# Designing an antibody Fv against a DUF4911 domain-containing protein

The target, a DUF4911 domain-containing protein from unclassified Caudoviricetes: MLEFKIKCVRGRRMYKLFSFLREVLYGRGVISSTVIDWELGEITLSIFAPGEEETLTEEIKQYCEQHSSLTFLS

The starting heavy chain (HC) and light chain (LC), each numbered sequentially: VH: QVQLQESGAEVMKPGASVKISCKATGYTSNSYDMEWVKQRPGHGLEWIGEIQFLFGTAYYNEKFKGKATFTADTSSNTAYMQLSSLTSEDSAVYYCARDNDIHTYWGQGTTLTVSS VL: DIELTQSPATLSVTPGDSVSLSCRASQSVDKTFHWYQQKSHESPRLLIKYVNERASGIPSRFSGSGSGTDFTLSINSVETEDFGMYFCQQDYEYATTFGGGTKLEIK

Predicted structure:
């Protein structure tokens, strides 16, 4: 079980981040849950993905690095 | 650097369809969104929607559902917007804009004229 | 949708004047609010992001202020290259919207 936390600027960007996470996870058939704190601008992602952890972590980190509104918190 | 090149101006009849392209160059990642914006004189700028380039997933402003359709070709870094059932209200300049965080990069605009 | 109302619609000034452009949102957009410049026959250009952060390459004579529903773009000592259209944008709702624009023109 992996858990990630992402800080995001409040507003539209949170919706776009959620959309990206849904696409990257469902495309792989990963079991996951997403908890969104709209007031804090934080998204906590819990993933059950044995053998895929490194790939998923890197893909999500890369997405966050391309968006200055996002900060990957591990 | 990153450049967005749109297809050329179009003159169309009412009821027709048109497909506008937007090719991105100077960019090394497919994990960005392409946004589409309409500009008419006196109406300012209107967000049409976006397509996630990597997944081909499109999201539309409710006002443009059924009017606009987005597709993307990741191999050519080109996004497309099709406008259907054209009317004079569709006459406008159409921009693509790259959403890396905020609309930093814009295409040159495609002028569409729908003559009644 | 969040409506953005820009005022004035047109502002006629002489180079060297200082001006302020107003944008009011129909509801709070927090600080997710941006300004664009569009010169004649050009695409929009990002000018100010997140209320008061100048985009790369934007001169210091441009500044932004405000929060919630009332926002201001200030241009200190207008230059001849500054004439054109200015648009505000809210980036708070998923359905992002723009103001109707303010035209800055030479008097």
């Amino acid at each position: 079980m992996l858990e990630f936390k992402i800080k995001c600027v409040r507003g539209r960007r949170m919706y776009k981040l959620f959309s990206f996470l849904r696409e990257v996870l469902y495309g792989r058939g990963v079991i996951s849950s997403t908890v969104i704190d709209w007031e804090l601008g934080e998204i906590t992602l819990s993933i059950f993905a044995p053998g895929e952890e490194e790939t998923l972590t890197e893909e999500i980190k890369q997405y966050c690095e391309q968006h200055s509104s996002l900060t990957f918190l591990s | 650097q990153v450049q967005l090149q749109e297809s050329g101006a179009e003159v169309m009849k009412p009821g027709a369809s048109v497909k506008i392209s937007c090719k991105a160059t100077g960019y090394t990642s497919n994990s960005y969104d392409m946004e589409w914006v309409k500009q008419r004189p006196g109406h300012g700028l209107e967000w049409i929607g976006e397509i996630q380039f990597l997944f081909g997933t499109a999201y539309y402003n409710e006002k443009f559902k059924g009017k606009a359709t987005f597709t993307a070709d990741t191999s050519s870094n080109t996004a497309y917007m099709q406008l259907s059932s054209l009317t004079s209200e569709d006459s406008a300049v159409y921009y693509c804009a790259r959403d890396n965080d905020i609309h930093t990069y814009w295409g040159q605009g495609t002028t569409l004229t729908v003559s009644s | 949708d969040i409506e953005l109302t820009q005022s004035p619609a047109t502002l006629s000034v002489t180079p060297g004047d200082s001006v302020s452009l107003s944008c009011r949102a129909s509801q709070s957009v927090d600080k997710t609010f941006h300004w664009y410049q569009q010169k004649s026959h050009e695409s929009p250009r990002l000018l100010i992001k997140y209320v008061n952060e100048r985009a790369s390459g934007i001169p210091s004579r441009f500044s932004g202020s405000g929060s919630g529903t009332d926002f201001t773009l200030s241009i200190n000592s207008v230059e001849t290259e500054d004439f054109g259209m200015y648009f505000c944008q809210q980036d708070y709702e998923y359905a992002t919207t723009f103001g109707g624009g303010t035209k800055l023109e030479i008097k």

Every structure and effect described here is predicted, and no binding measurements are involved.

## HC Asp101→Glu + LC Asp30→Val

HC Asp101, in CDR-H3, hydrogen-bonds to target Arg13, Ser68 and Ser69. LC Asp30, in CDR-L1, forms a salt bridge with target Arg10. True or false: substituting both would boost affinity for the target?

False; predicted affinity stays level, and the starting design remains the parent. Glu101 binds the backbone of the target serines but loses Arg13, while Val30 finds no lasting partner. The Arg10 bridge appears dispensable in this combination.

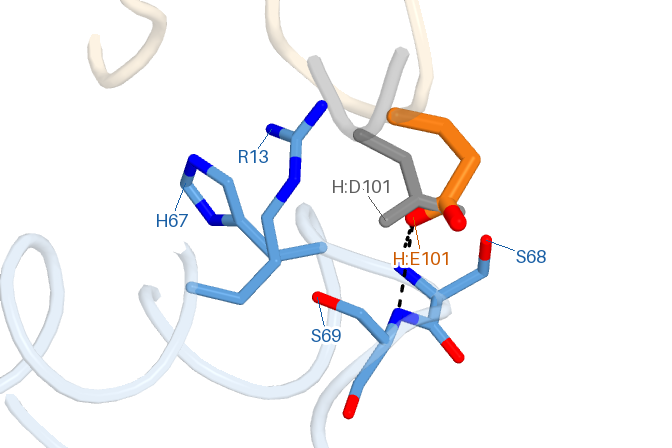
HC Asp101→Glu beside target Arg13, His67, Ser68 and Ser69, with the old side chain gray, the new one orange and the target's residues blue. These views use one predicted model apiece and draw its polar contacts as dashes; the description keeps to bonds found in a majority of the models.

## HC Asn100→His

HC Asn100, in CDR-H3, hydrogen-bonds to the backbone of target Gln66 and, through its own backbone, to His67. Is the histidine variant expected to keep, gain or lose binding?

It is likely to keep it, and the parent stays. His100 preserves the Gln66 bond, leans against that residue and pairs backbones with target Ser68. HC Ser29 and Ser31, however, lose their bonds to Gln66, so gains and losses may cancel.

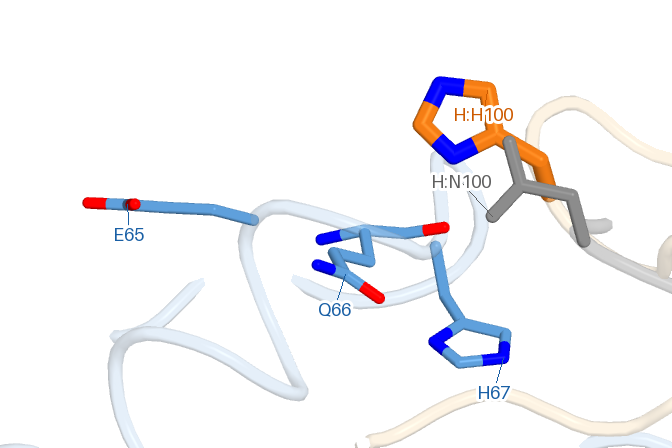
HC Asn100→His with target Glu65, Gln66 and His67.

## HC Phe55→Lys + LC Tyr92→Asp

HC Phe55, in CDR-H2, rests on target Glu23 and Val24. LC Tyr92, in CDR-L3, covers target Gly11 and pairs backbones with Arg12. True or false: this variant would outperform the parent?

False; it is predicted to underperform and is dropped. The complex cannot be modelled with confidence, leaving no new contacts to read. Trading aromatic rings for charges plausibly costs packing, but we cannot tell which substitution matters more.

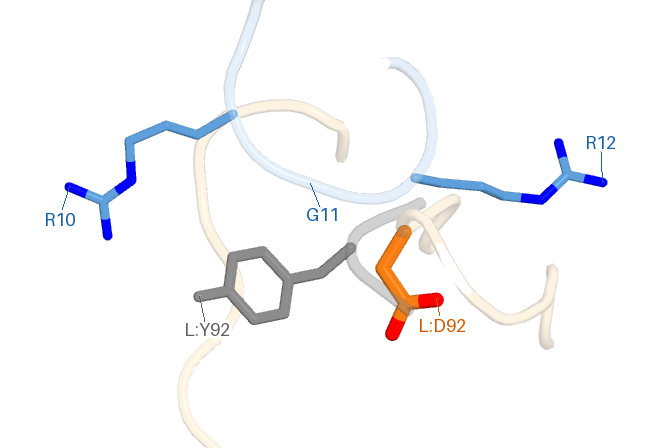
LC Tyr92→Asp with target Arg10, Gly11 and Arg12, the variant superimposed on the parent's pose.

## HC Asp33→Trp + LC Asp30→Trp

HC Asp33, in CDR-H1, forms a salt bridge with target Lys16, as LC Asp30 does with Arg10. In which direction, if any, does binding move when both become tryptophan?

No change is predicted, so the parent stands. Trp33 lies against target Lys16 and Ser19, and Trp30 against Arg10, while some hydrogen bonds elsewhere disappear. Lysine and arginine have long hydrocarbon stems, and covering these may repay the lost charge pairing.

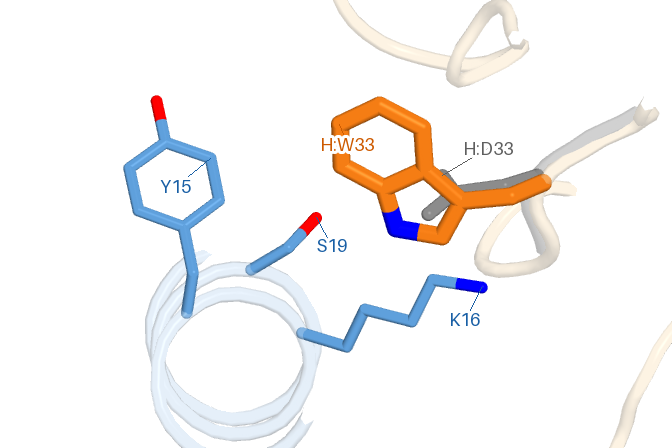
HC Asp33→Trp with target Tyr15, Lys16 and Ser19, the old binder superimposed on the new pose.

## HC Asp101→Glu + LC Thr96→Ile

HC Asp101 bonds to target Arg13, Ser68 and Ser69, and LC Thr96, in CDR-L3, sits against target Arg12. True or false: this pair would raise affinity?

False; computed affinity is about the same, and neither substitution is kept. Ile96 still meets Arg12, but Glu101 only grazes Ser68, and LC Asp91 loses its bridge to Arg12. The contacts do not explain why these losses cost so little.

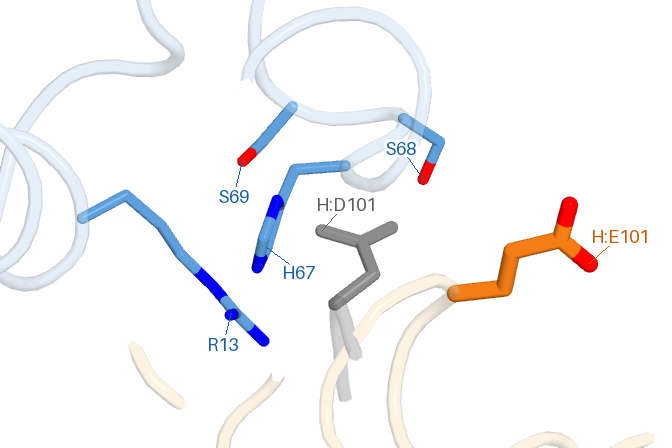
HC Asp101→Glu with target Arg13, His67, Ser68 and Ser69.

## HC Asp99→Lys

HC Asp99, in CDR-H3, forms salt bridges with Arg13 and Lys16 on a target helix. Should we expect lysine here to keep, gain or lose binding?

It is likely to lose binding, and Asp99 stays. No reliable arrangement of the complex emerges. The probable reason is that a well-placed negative charge gives way to a longer, positive side chain facing positive neighbors.

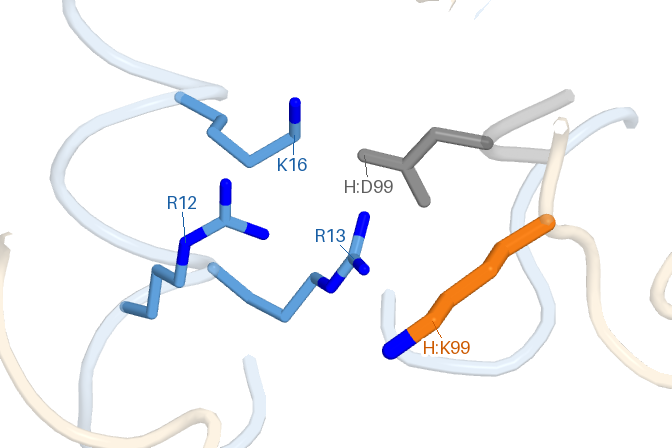
HC Asp99→Lys with target Arg12, Arg13 and Lys16, the variant superimposed on the parent's pose.

## LC Asp91→Asn + LC Glu93→Asp

In CDR-L3, LC Asp91 bridges to target Arg12 and Arg13 and pairs backbones with Arg12, which LC Glu93 only brushes. True or false: this variant would bind better than the parent?

False; the two are predicted to tie, and the parent is retained. Asn91 keeps the backbone bond and packing but gives up the salt bridges, while Asp93 remains marginal. HC Asp33 and Asp101 now pair with target Arg13, which suggests that neighboring acids can compensate.

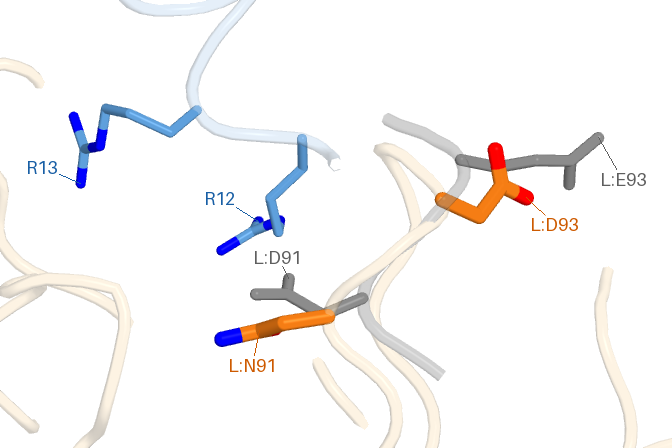
LC Asp91→Asn + LC Glu93→Asp with target Arg12 and Arg13.

## LC Tyr50→Ile

LC Tyr50, in CDR-L2, lies against Val9 in a target loop. Does isoleucine move binding up, down or neither way?

Neither way, by prediction, so Tyr50 stays. Ile50 also touches Val9, suggesting that a nonpolar side chain serves without a ring. LC Lys49 gains a bond to target Ser68, while CDR-H2 sheds contacts with target Ser19, Glu23 and Val24.

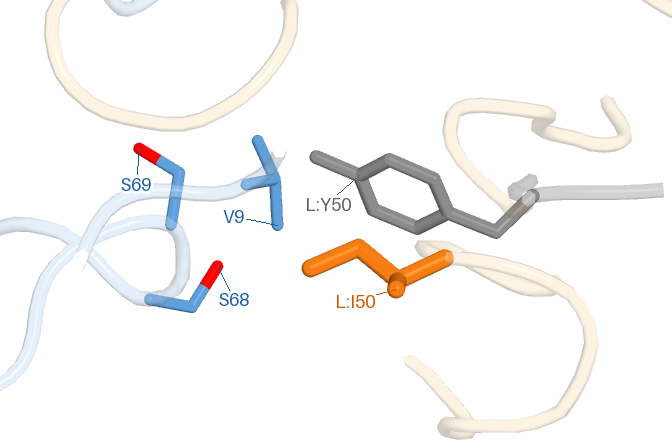
LC Tyr50→Ile with target Val9, Ser68 and Ser69.

## HC Glu35→Asn + LC Tyr50→Arg

HC Glu35, in CDR-H1, forms salt bridges with target Arg12 and Lys16, and LC Tyr50 contacts target Val9. True or false: these substitutions would strengthen binding?

False; predicted affinity goes down, and both are discarded. Asn35 manages only a hydrogen bond to Arg12, and Arg50 has no stable contact. LC Asp30 also loses target Arg10. Removing an acid from the basic patch and putting a charge beside valine could each hurt, but their effects cannot be separated.

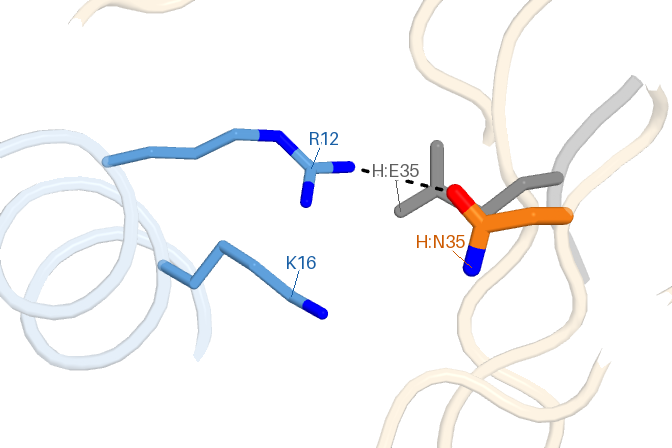
HC Glu35→Asn with target Arg12 and Lys16.

## HC Leu54→Lys + HC Phe55→Tyr

In CDR-H2, HC Leu54 has no persistent partner, while HC Phe55 rests on target Glu23 and Val24. Would you expect this variant to keep, gain or lose binding?

It is likely to gain binding, and it becomes the parent. Lys54 forms a salt bridge with target Glu59, and Tyr55 extends the ring's contacts to target Phe20. HC Asn100 adds a backbone bond to target Ser68, though bonds to target Ser19 and the Arg10 bridge are lost. The new charge pair, the broader packing or both may be responsible.

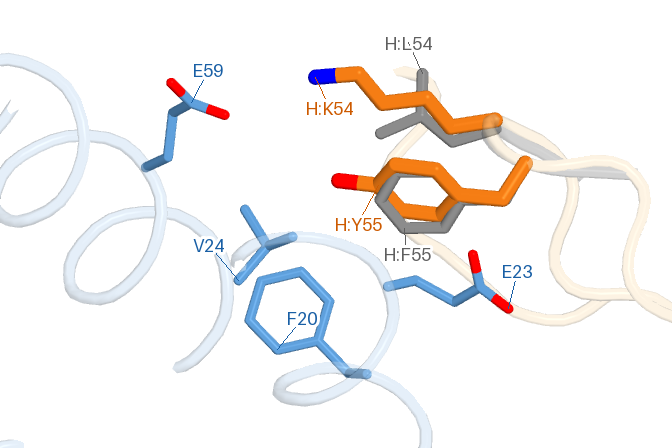
HC Leu54→Lys + HC Phe55→Tyr with target Phe20, Glu23, Val24 and Glu59.

## HC Ser29→His

HC Ser29, in CDR-H1, hydrogen-bonds to target Gln66. True or false: the histidine variant would outperform the new parent?

True; it is predicted to bind better and takes over as parent, carrying Lys54 and Tyr55 along. His29 lies against Gln66 in place of the hydrogen bond, and HC Ser31 gains a backbone bond to target His67. The ring probably covers this helix end more fully than a small serine can.

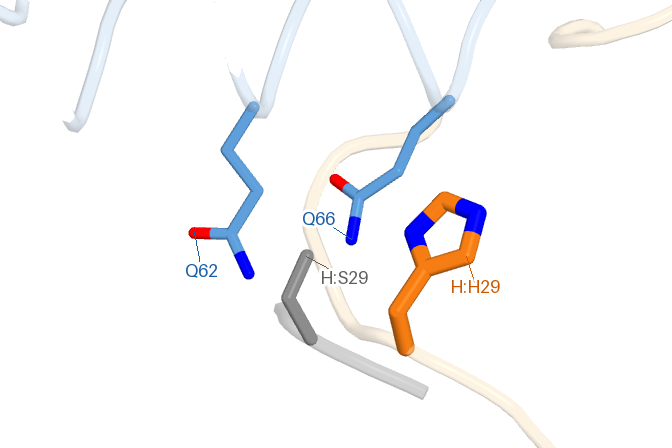
HC Ser29→His with target Gln62 and Gln66.

## LC Tyr92→Asn

In this parent, LC Tyr92 spreads over target Arg10 and Gly11 and pairs backbones with Arg12. Which way, if at all, does asparagine shift binding?

Sharply downward in the prediction, so Tyr92 stays. The variant yields no trustworthy model of the complex. Asparagine could in principle make the same backbone bond, which points to the ring as the missing piece. Glycine leaves the target loop exposed to a broad, flat partner, a reading that also fits the earlier Asp92 variant.

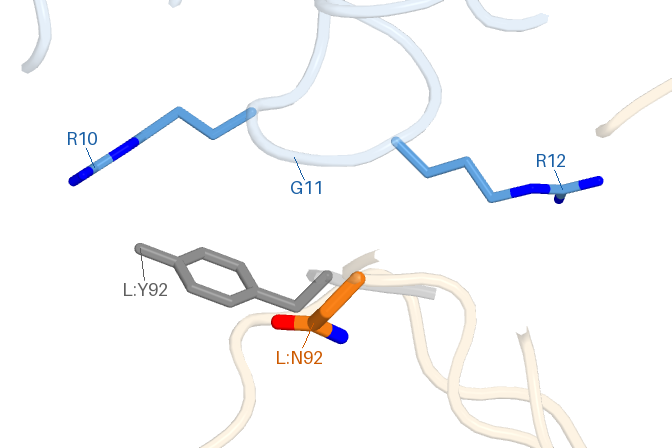
LC Tyr92→Asn with target Arg10, Gly11 and Arg12.

## HC Asp99→Ser

HC Asp99 now forms salt bridges with target Arg12 as well as Arg13 and Lys16. True or false: serine would improve affinity?

False; modelled affinity falls, and the parent is unchanged. Ser99 hydrogen-bonds to Lys16 and, through its backbone, to Arg13, while HC Ser31 loses target His67. Neutral bonds seem a poor replacement for a carboxylate seated among positive charges.

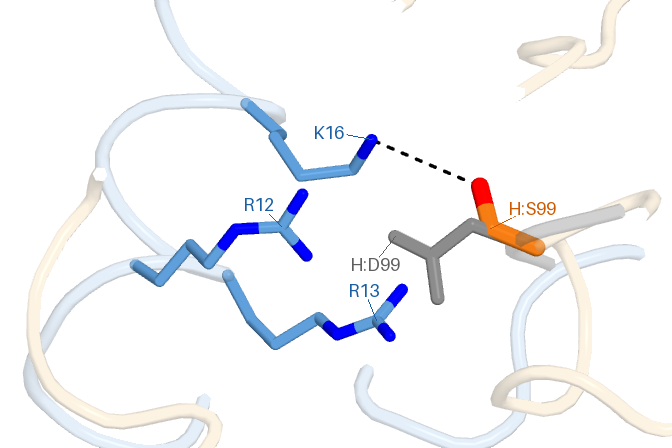
HC Asp99→Ser with target Arg12, Arg13 and Lys16.

## HC Asp99→Glu

The same aspartate, bridging target Arg12, Arg13 and Lys16, becomes an acid one methylene longer. Is binding expected to hold, rise or fall?

It is predicted to fall steeply, further than with serine, so Asp99 remains. Glu99 engages only Arg13, and restored bonds from HC Gln52 and Tyr59 to target Ser19 do not make up for it. Charge alone is apparently insufficient: the extra length probably displaces the carboxylate from the cluster's center.

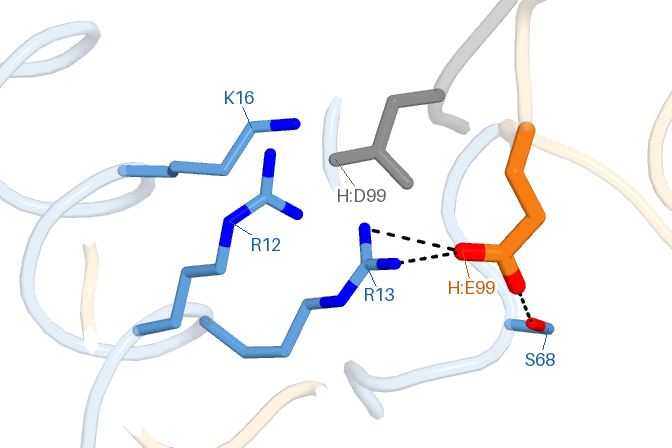
HC Asp99→Glu with target Arg12, Arg13, Lys16 and Ser68.

## HC Tyr55→Glu + LC Asp91→Ser

HC Tyr55 rests on target Phe20 and Glu23, and LC Asp91 bridges to target Arg12 and Arg13. True or false: this variant would beat the parent?

False; it is predicted to bind far more weakly and is set aside, with no dependable placement on the target. Glu55 would remove the ring and bring like charge near Glu23, while Ser91 would forfeit the bridges. Asn91 was tolerated in an earlier pair, which casts suspicion on Glu55 without isolating it.

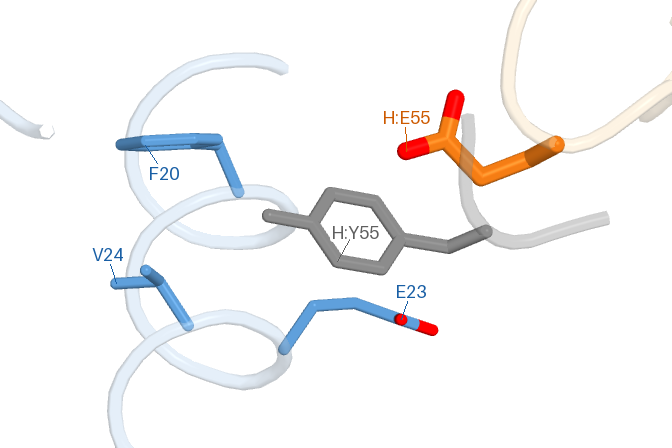
HC Tyr55→Glu with target Phe20, Glu23 and Val24.

## What the target wants from a binder

The best design carries HC Ser29→His + HC Leu54→Lys + HC Phe55→Tyr. It is predicted to bind far better than the start, with moderate confidence in the modelled interface.

Its sequence: VH: QVQLQESGAEVMKPGASVKISCKATGYTHNSYDMEWVKQRPGHGLEWIGEIQFKYGTAYYNEKFKGKATFTADTSSNTAYMQLSSLTSEDSAVYYCARDNDIHTYWGQGTTLTVSS VL: DIELTQSPATLSVTPGDSVSLSCRASQSVDKTFHWYQQKSHESPRLLIKYVNERASGIPSRFSGSGSGTDFTLSINSVETEDFGMYFCQQDYEYATTFGGGTKLEIK

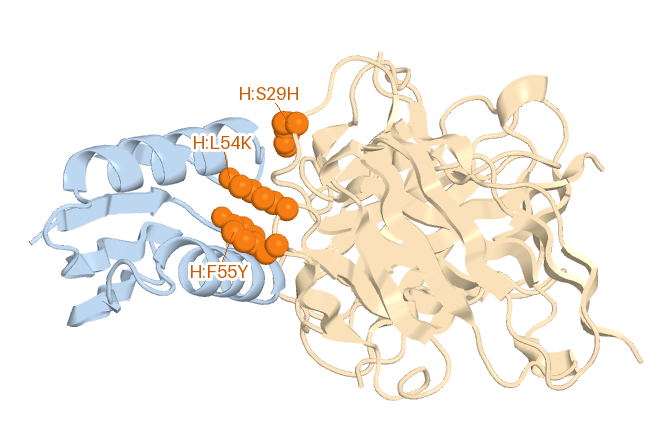
The whole final complex, with the target pale blue, the binder pale orange and side chains that differ from the start as orange spheres.

The predictions favor acids around target Arg12, Arg13 and Lys16, supplied by HC Asp33, Glu35, Glu50 and Asp99 and LC Asp91. HC 99 is the most exacting of those tested and calls for aspartate. HC 33 and LC 91 accept tryptophan and asparagine, respectively, in paired substitutions.

Around this charged center, they favor rings: LC Tyr92 over target Arg10 and Gly11, HC Tyr55 against Phe20 and Glu23, and HC His29 against Gln66. Tyrosine or isoleucine at LC 50 suits target Val9. HC Lys54 accompanies a predicted gain, but its own role is uncertain, since its bridge to target Glu59 is not among the final model's contacts. LC 30 and HC 100 and 101 tolerate the substitutions tried.

The predictions argue against lengthening, neutralizing or reversing the charge of HC Asp99, and against a small polar residue at LC 92. Less firmly, because the evidence comes from pairs, they disfavor a charge at HC 55 or LC 50 and the loss of the acid at HC 35.